Scientist: The target is a YlbF family regulator from an unclassified Planctomycetota bacterium: MEKVLKLAEKLGQEIRRHERYRLLREAEDKVLADPEAKQIQDDLEKQLQRIRKLEQEMKPIEVADKRELSRLQELAARNPGLKDLLRAQADYFEMMNKVNNTILMALAPSDEEKGDDQSAGVSSS

The starting design is a 65-residue minibinder: QNMVERVLKKIRSNGGSISSIMSFATKMVRKFLDNDDDDDDDDDDESDEVIVAFLIVKEFYKQWL

Here is the predicted structure of the unmutated complex.
């Protein structure tokens, strides 16, 4: 247990030092300093939360809801600061997905191929 | 009909794992940001996929920050 947690902490430190994390934090600061970008971000967040609530209640998402989201997404893509933030979020998300896949792949077929090789230490119970 | 479930089912039927869902979401957001004048109205399913992609990325972003 303790060894796994120490490796996780070291991973978090490396992620914090990565340029994708730094660019994400910088893009966040730029949006916070830009009232127009911040307003679009807030409106986009509200609309996403509205759609998520409809999903949780198992209600259909209306055409008007989708059109409003599309309009807000286009406003965000045309705002330079918010576009940069959305790109940085996607890049950071991609990195975290790769981290997760790397962990999963280490659990999967390589362990099966080495199944007989793990006899060292197993007999000591 | 639940839009999120329909989109997730489509992604999973393409041989999808959970990581395939996340890779799809990243690609859809990037594609939207880089090519915002090519959204046609004749394919509502593609618009739904962009919506779900934004929801997925936003959820993970909040989880990690």
């Amino acid at each position: 247990m303790e060894k796994v947690l120490k490796l996780a902490e070291k991973l978090g430190q490396e992620i914090r030092r990565h340029e994708r994390y730094r660019l994400l934090r910088e893009a966040e600061d730029k949006v916070l300093a830009d009232p127009e970008a911040k307003q679009i971000q807030d409106d986009l967040e509200k609309q996403l939360q509205r759609i998520r609530k409809l999903e949780q209640e198992m209600k259909p998402i209306e055409v008007a809801d989708k059109r409003e989201l599309s309009r807000l997404q286009e406003l965000a893509a045309r705002n330079p600061g918010l576009k940069d933030l959305l790109r940085a979020q996607a890049d950071y998300f991609e990195m975290m997905n790769k981290v997760n896949n790397t962990i999963l792949m280490a659990l999967a077929p390589s362990d099966e191929e080495k199944g007989d090789d793990q006899s060292a230490g197993v007999s000591s119970s | 009909q639940n839009m999120v479930e329909r989109v997730l089912k489509k992604i999973r039927s393409n041989g999808g794992s959970i990581s395939s869902i996340m890779s799809f979401a990243t690609k859809m957001v990037r594609k939207f940001l880089d090519n915002d004048d090519d959204d046609d109205d004749d394919d509502d399913d593609e618009s739904d996929e962009v919506i779900v992609a934004f929801l997925i990325v936003k959820e993970f972003y909040k989880q990690w920050l």

Where do they meet?

Colleague: Along a mostly helical surface. Binder helix 1 lies by target Glu55 and Ile61. Helix 2 follows target Arg87, Asp91, Glu94 and Asn97, while helix 3 reaches target Leu48, Leu69 and Leu86, and both touch target Phe93. All structures and outcomes here are computed predictions, not measurements.

Scientist: Say whether Lys58→Arg in the binder raises binding.

Colleague: It does, in the prediction. On helix 3, the lysine forms a salt bridge with target Glu45 and rests against Leu48. Arginine keeps both and also lies along target Glu45 and Gln49. Its broader tip may cover this patch better, despite the positive charge of target Arg52 nearby. This mutant becomes the working design.

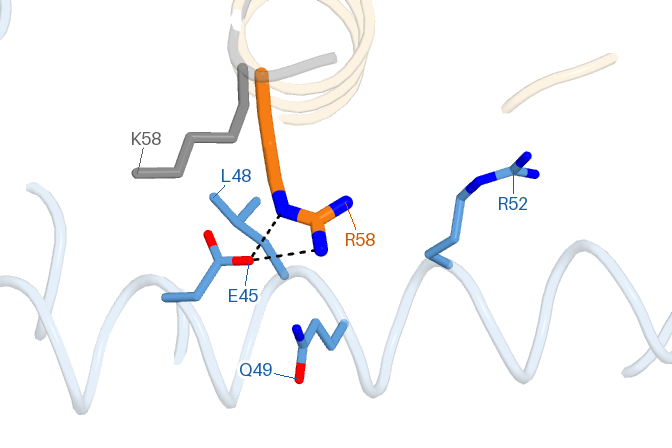
Lys58→Arg, with the old side chain gray, the new one orange, and target Glu45, Leu48, Gln49 and Arg52 blue. Throughout, dashed lines are the polar contacts of just the one model drawn; only those that persist from model to model count as bonds in the text.

Scientist: Is the Ala25→Gly/Phe60→Met mutant worth pursuing?

Colleague: Not for binding, which is predicted to be about the same. Binder Ala25 only grazes target Phe93, and glycine has no lasting contact. Methionine at 60 meets Phe93 as phenylalanine does, suggesting that a ring is optional there. Neither change is kept.

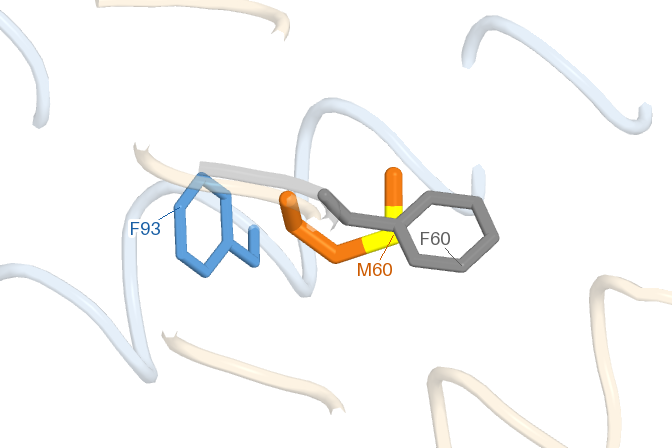
Phe60→Met beside target Phe93.

Scientist: Relative to the working design, would Asn2→Thr/Phe60→Leu be expected to raise or lower binding?

Colleague: Raise it, most likely. In the binder's opening loop, asparagine hardly reaches target Glu55 and Met58, whereas threonine sits against both and hydrogen-bonds to Glu55. Leucine at 60 preserves the contact with target Phe93. The new hydrogen bond is a plausible cause, but either change could contribute. Both carry forward.

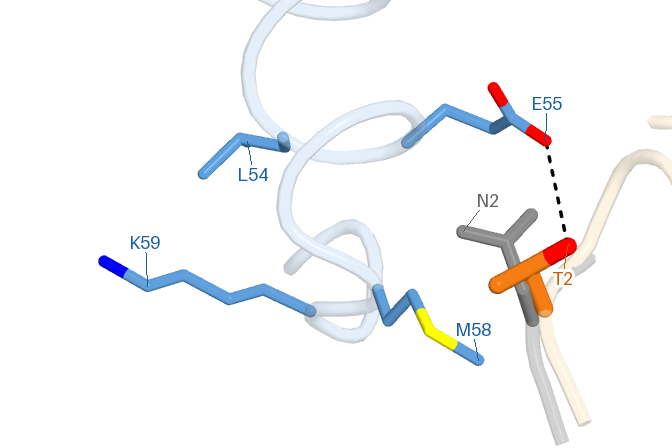
Asn2→Thr with target Leu54, Glu55, Met58 and Lys59.

Scientist: Should I expect Thr2→Tyr/Phe32→Leu to leave binding intact, or alter it?

Colleague: Expect it to get far worse. Tyrosine puts a bulky ring where threonine bonds to target Glu55, and leucine removes the helix 2 ring lying against target Gln73. The mutant cannot be placed reliably on the target, so its contacts are unknown. It is dropped.

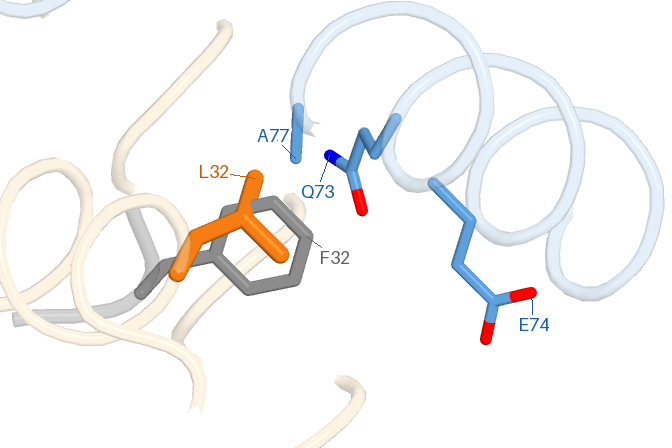
Phe32→Leu with target Gln73, Glu74 and Ala77.

Scientist: Is Asp34→Ala/Leu55→Phe an improvement over the working design?

Colleague: No, it's a large predicted step backward, and is discarded. Alanine cannot make binder Asp34's salt bridge to target Arg87, and phenylalanine may be too big where binder Leu55 meets target Leu48. No dependable bound arrangement emerges, so both explanations are conjecture.

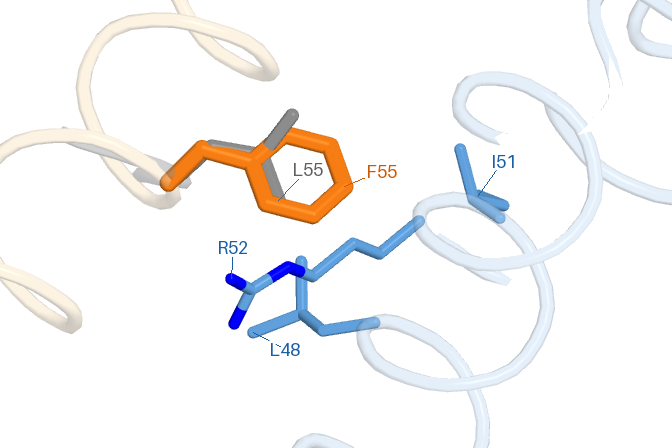
Leu55→Phe with target Leu48, Ile51 and Arg52.

Scientist: Say whether Phe32→Thr/Trp64→Ser raises binding.

Colleague: It doesn't; it lowers predicted binding. Threonine only brushes target Gln73, where phenylalanine rests. Near the end of helix 3, tryptophan covers target Phe93 and Met96, but serine retains only Phe93. Binder Phe54 also loses target Leu86. Shrinking both aromatics probably buries less surface, and the working design stands.

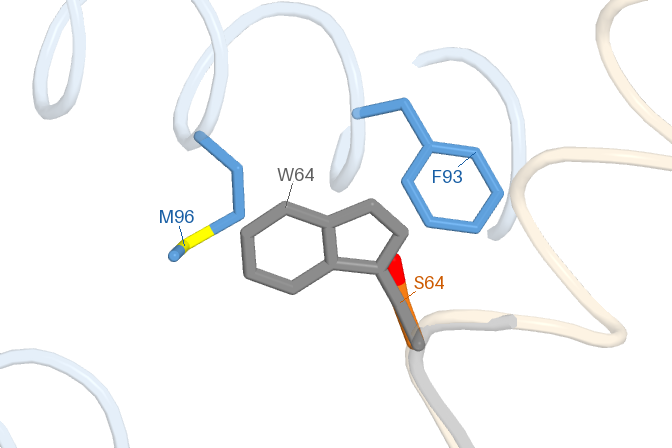
Trp64→Ser beside target Phe93 and Met96.

Scientist: Is the Arg30→Tyr mutant worth pursuing?

Colleague: No, it's predicted to bind worse. From helix 2, arginine forms salt bridges with target Asp91 and Glu94. Tyrosine touches target Ala90 and hydrogen-bonds to Asp91's side chain and backbone, but carries no charge. This acidic patch appears to prefer a positive partner, so arginine stays.

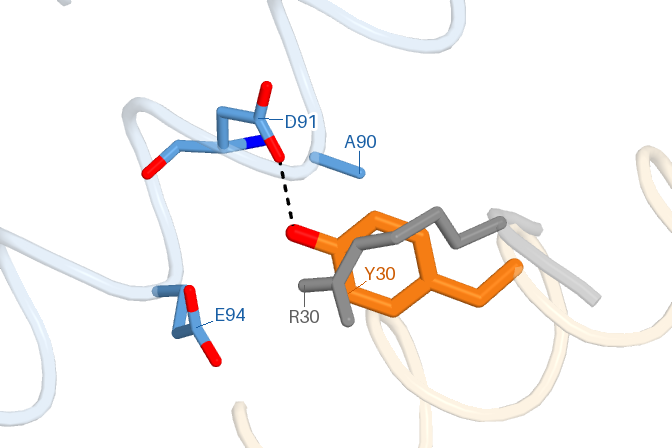
Arg30→Tyr with target Ala90, Asp91 and Glu94.

Scientist: Would Phe32→His/Ile51→Leu be expected to raise or lower binding?

Colleague: Lower it, most likely by a lot. Histidine offers a smaller, more polar ring at the position facing target Gln73. Leucine moves the branch point of binder Ile51, which nestles against target Lys66 and Leu69. The modelled complex is too uncertain to show which matters, and neither is kept.

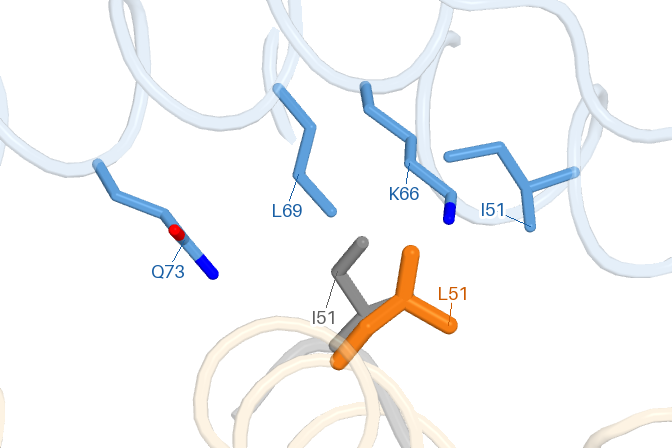
Binder Ile51→Leu with the target's Ile51, Lys66, Leu69 and Gln73.

Scientist: Should I expect Thr26→Ile/Val57→Phe to leave binding intact, or alter it?

Colleague: Alter it, for the better, according to the prediction. Isoleucine on helix 2 keeps threonine's contacts with target Phe93 and Glu94 but gives up Ala90. On helix 3, valine reaches only target Phe93, while phenylalanine spans Gln89, Ala90 and Phe93. Together they probably enclose that exposed ring in more nonpolar surface. Both join the working design.

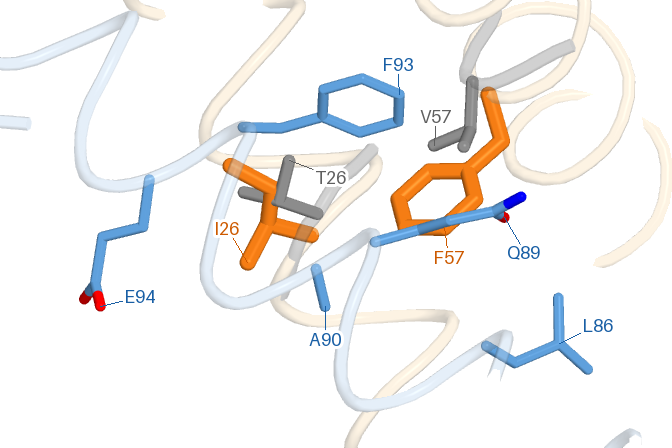
Thr26→Ile/Val57→Phe with target Leu86, Gln89, Ala90, Phe93 and Glu94.

Scientist: Is Ser19→Phe/Leu60→Tyr an improvement?

Colleague: No, it's computed to be on par. At binder position 19, phenylalanine keeps the backbone hydrogen bond with target Asn97. It trades serine's other bonds, to target Asn97 and Asn101, for packing against those residues, Asn100 and Leu104, perhaps an even exchange. Tyrosine at 60 meets target Phe93 as leucine does. Neither is adopted.

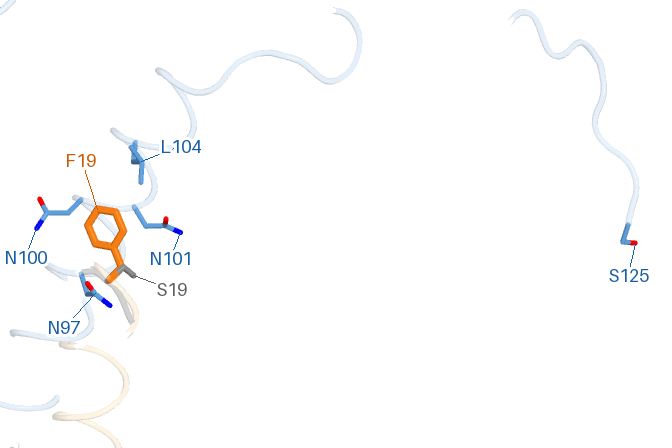
Ser19→Phe with target Asn97, Asn100, Asn101, Leu104 and Ser125.

Scientist: Say whether Ser47→Glu/Trp64→Tyr raises binding.

Colleague: It does, as modelled. Tyrosine keeps tryptophan's contact with target Met96 and adds a hydrogen bond to Asn100 and a backbone hydrogen bond with Tyr92. A ring with a hydroxyl seems suited to this partly polar edge. Binder Ser47 has no regular partner, and glutamate just skims target Lys66 and Ser70. The contacts point toward tyrosine, though attraction to Lys66 could also help. Both carry forward.

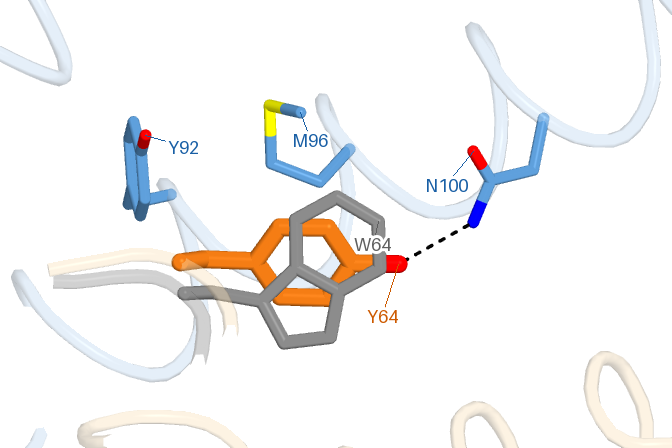
Trp64→Tyr with target Tyr92, Met96 and Asn100.

Scientist: Is the Ile18→Phe mutant worth pursuing?

Colleague: Not for binding; the prediction is essentially unchanged. This helix 2 isoleucine makes no persistent target contact, and even phenylalanine scarcely reaches target Asn100. The position seems too peripheral for extra bulk to help, so isoleucine remains.

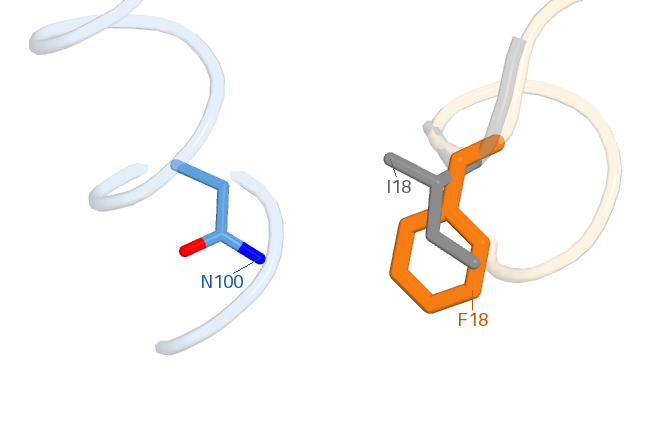
Ile18→Phe near target Asn100.

Scientist: Relative to the working design, would Phe32→Gln/Leu65→Trp be expected to raise or lower binding?

Colleague: Lower it sharply, most likely. Binder Phe32 now lies across target Gln73, Glu74 and Ala77, whereas glutamine only grazes Gln73 and Ala77. At the binder's tip, tryptophan keeps leucine's contacts with target Tyr21, Leu24 and Tyr92, adds Arg25 and hydrogen-bonds to Glu28. Those additions don't rescue the mutant, which is dropped. Losing Phe32 is the likelier cause, though it isn't isolated.

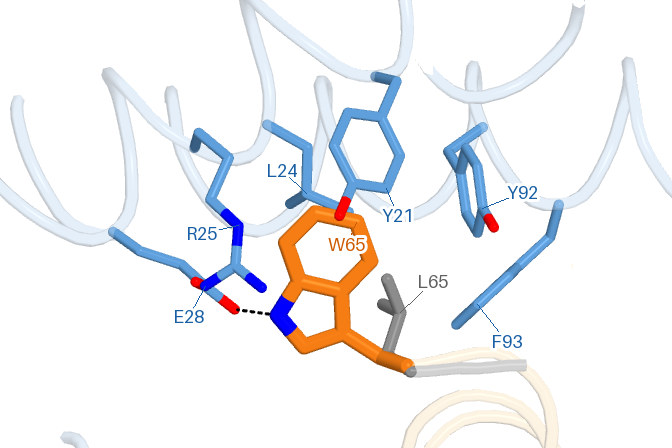
Leu65→Trp with target Tyr21, Leu24, Arg25, Glu28, Tyr92 and Phe93.

Scientist: Should I expect Leu55→Ile/Tyr61→Lys to leave binding intact, or alter it?

Colleague: Expect a large turn for the worse. Isoleucine still touches target Leu48, and lysine replaces tyrosine's hydrogen bond and packing at target Glu28 with a salt bridge. But the binder shifts as a whole: its Val4 leaves target Glu55, and its Ser19 loses the backbone bond with target Asn97. Either change might cause that, and neither is kept.

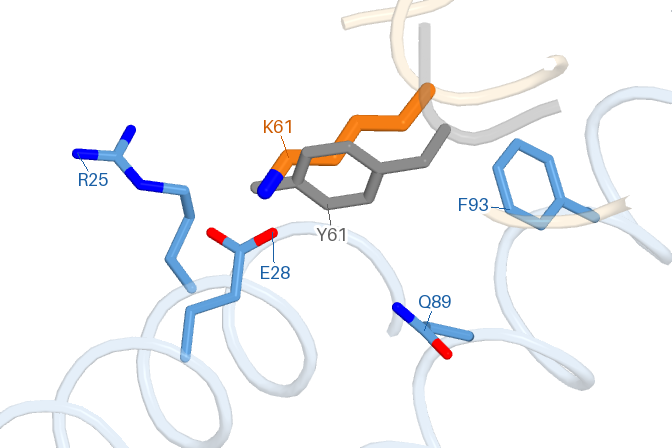
Tyr61→Lys with target Arg25, Glu28, Gln89 and Phe93.

Scientist: Is Val4→Ile/Tyr61→Lys an improvement over the working design?

Colleague: No, predicted binding is on par, so the working design stands. Isoleucine keeps valine's contact with target Glu55 and adds a backbone hydrogen bond. Lysine here lies against target Gln89 and Phe93 instead of Glu28. Since lysine can be tolerated, suspicion for the previous loss falls on Leu55→Ile, whose branch near the backbone may fit helix 3 poorly. Still, binder Ile4 could be masking a cost.

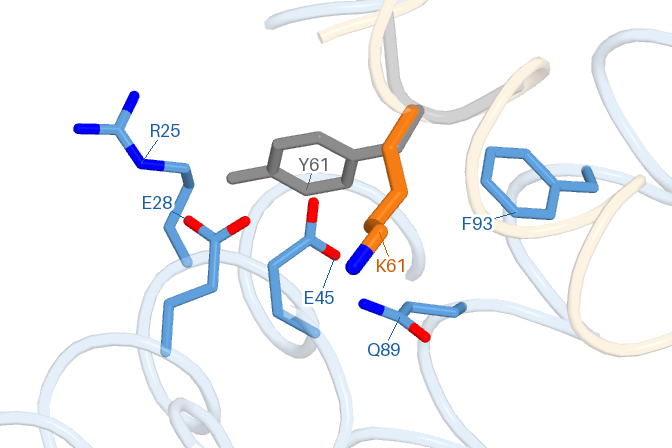
Tyr61→Lys with target Arg25, Glu28, Glu45, Gln89 and Phe93.

Scientist: Say whether Phe57→Val raises binding.

Colleague: It doesn't; computed binding falls. Valine touches target Gln89 and Phe93 but misses Ala90, and binder Met22 loses its contact with Phe93. This reversal isolates position 57, supporting the idea that the larger ring fills useful space. Phenylalanine stays.

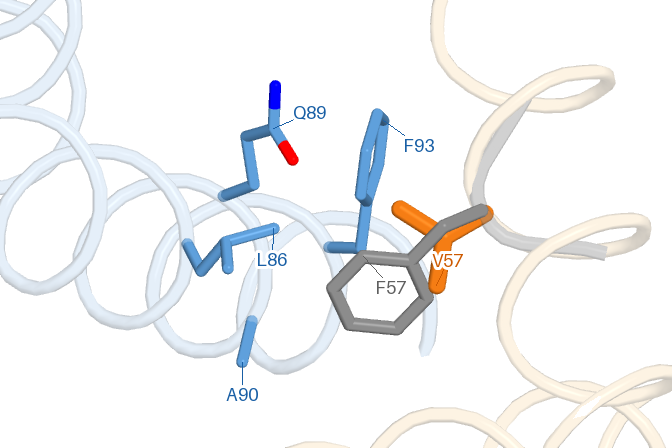
Phe57→Val with target Leu86, Gln89, Ala90 and Phe93.

Scientist: Is the Ile26→Leu/Leu60→Gly mutant worth pursuing?

Colleague: No, it's predicted to bind far worse, and is set aside. Leucine at 26 retains target Phe93 and Glu94 and adds Ala90, but glycine at 60 all but loses Phe93. Binder Ser19 also loses its hydrogen bonds to target Asn97 and Asn101. Glycine may leave a gap and loosen helix 3, although the change at 26 could share the blame.

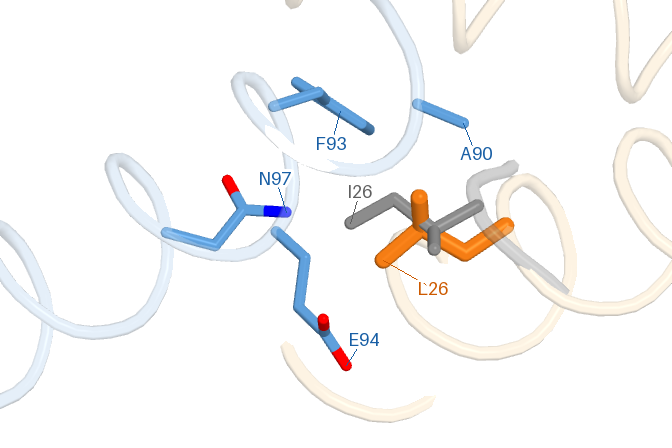
Ile26→Leu with target Ala90, Phe93, Glu94 and Asn97.

Scientist: Would Ser19→Ala/Asp37→Glu be expected to raise or lower binding?

Colleague: Neither; it would likely stay about the same. Alanine keeps the backbone hydrogen bond with target Asn97 while losing serine's side-chain bonds to Asn97 and Asn101. Those may be worth little because water can substitute. Binder loop position 37 has no stable target contact with either acid. The working design is unchanged.

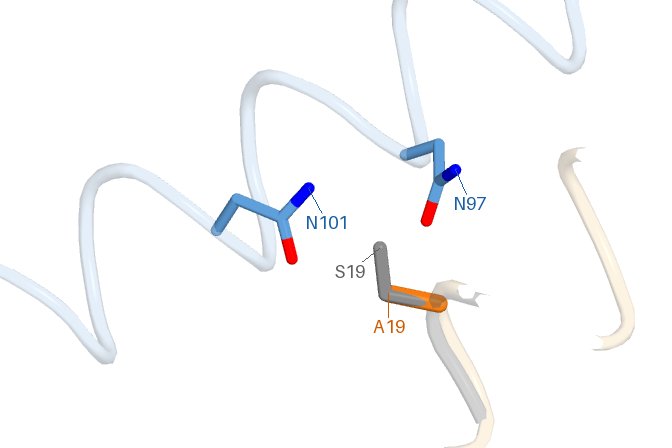
Ser19→Ala beside target Asn97 and Asn101.

Scientist: Which design comes out best overall?

Colleague: The one carrying Asn2→Thr/Thr26→Ile/Ser47→Glu/Val57→Phe/Lys58→Arg/Phe60→Leu/Trp64→Tyr. Its predicted binding is far better than the starting design's, and its interface is modelled with confidence. Its sequence is: QTMVERVLKKIRSNGGSISSIMSFAIKMVRKFLDNDDDDDDDDDDEEDEVIVAFLIFRELYKQYL

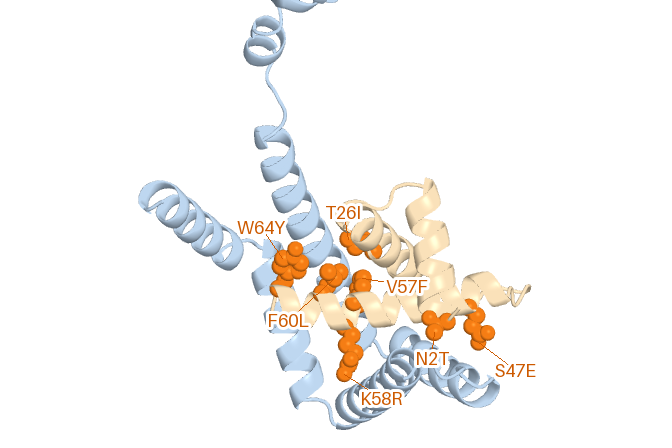
The final complex, with the target pale blue, the binder pale orange and side chains that differ from the start as orange spheres.

Scientist: So what does this target want from a binder?

Colleague: The predictions favor a nonpolar enclosure around target Phe93, built from binder Met22, Ile26, Phe57 and Leu60. Phenylalanine beats valine at 57, while 60 appears to accept several sizeable side chains. They also favor arginine at binder 30, facing target Asp91 and Glu94, and at 58, facing target Glu45.

Evidence from paired changes is less direct. It supports binder Thr2 and Tyr64 as hydrogen-bonding partners at the edges, and keeping Phe32, Ile51 and Leu55 for shape and Asp34 opposite target Arg87. Binder positions 18, 19 and 37 look permissive.

Scientist: And what should a design avoid?

Colleague: The predictions disfavor trading the charge at binder 30 for tyrosine or shrinking 57, and probably also glycine at 60 or replacing Phe32. Even similar-sized swaps at 51 and 55 deserve caution, since this surface seems to need the right shape as well as a nonpolar side chain.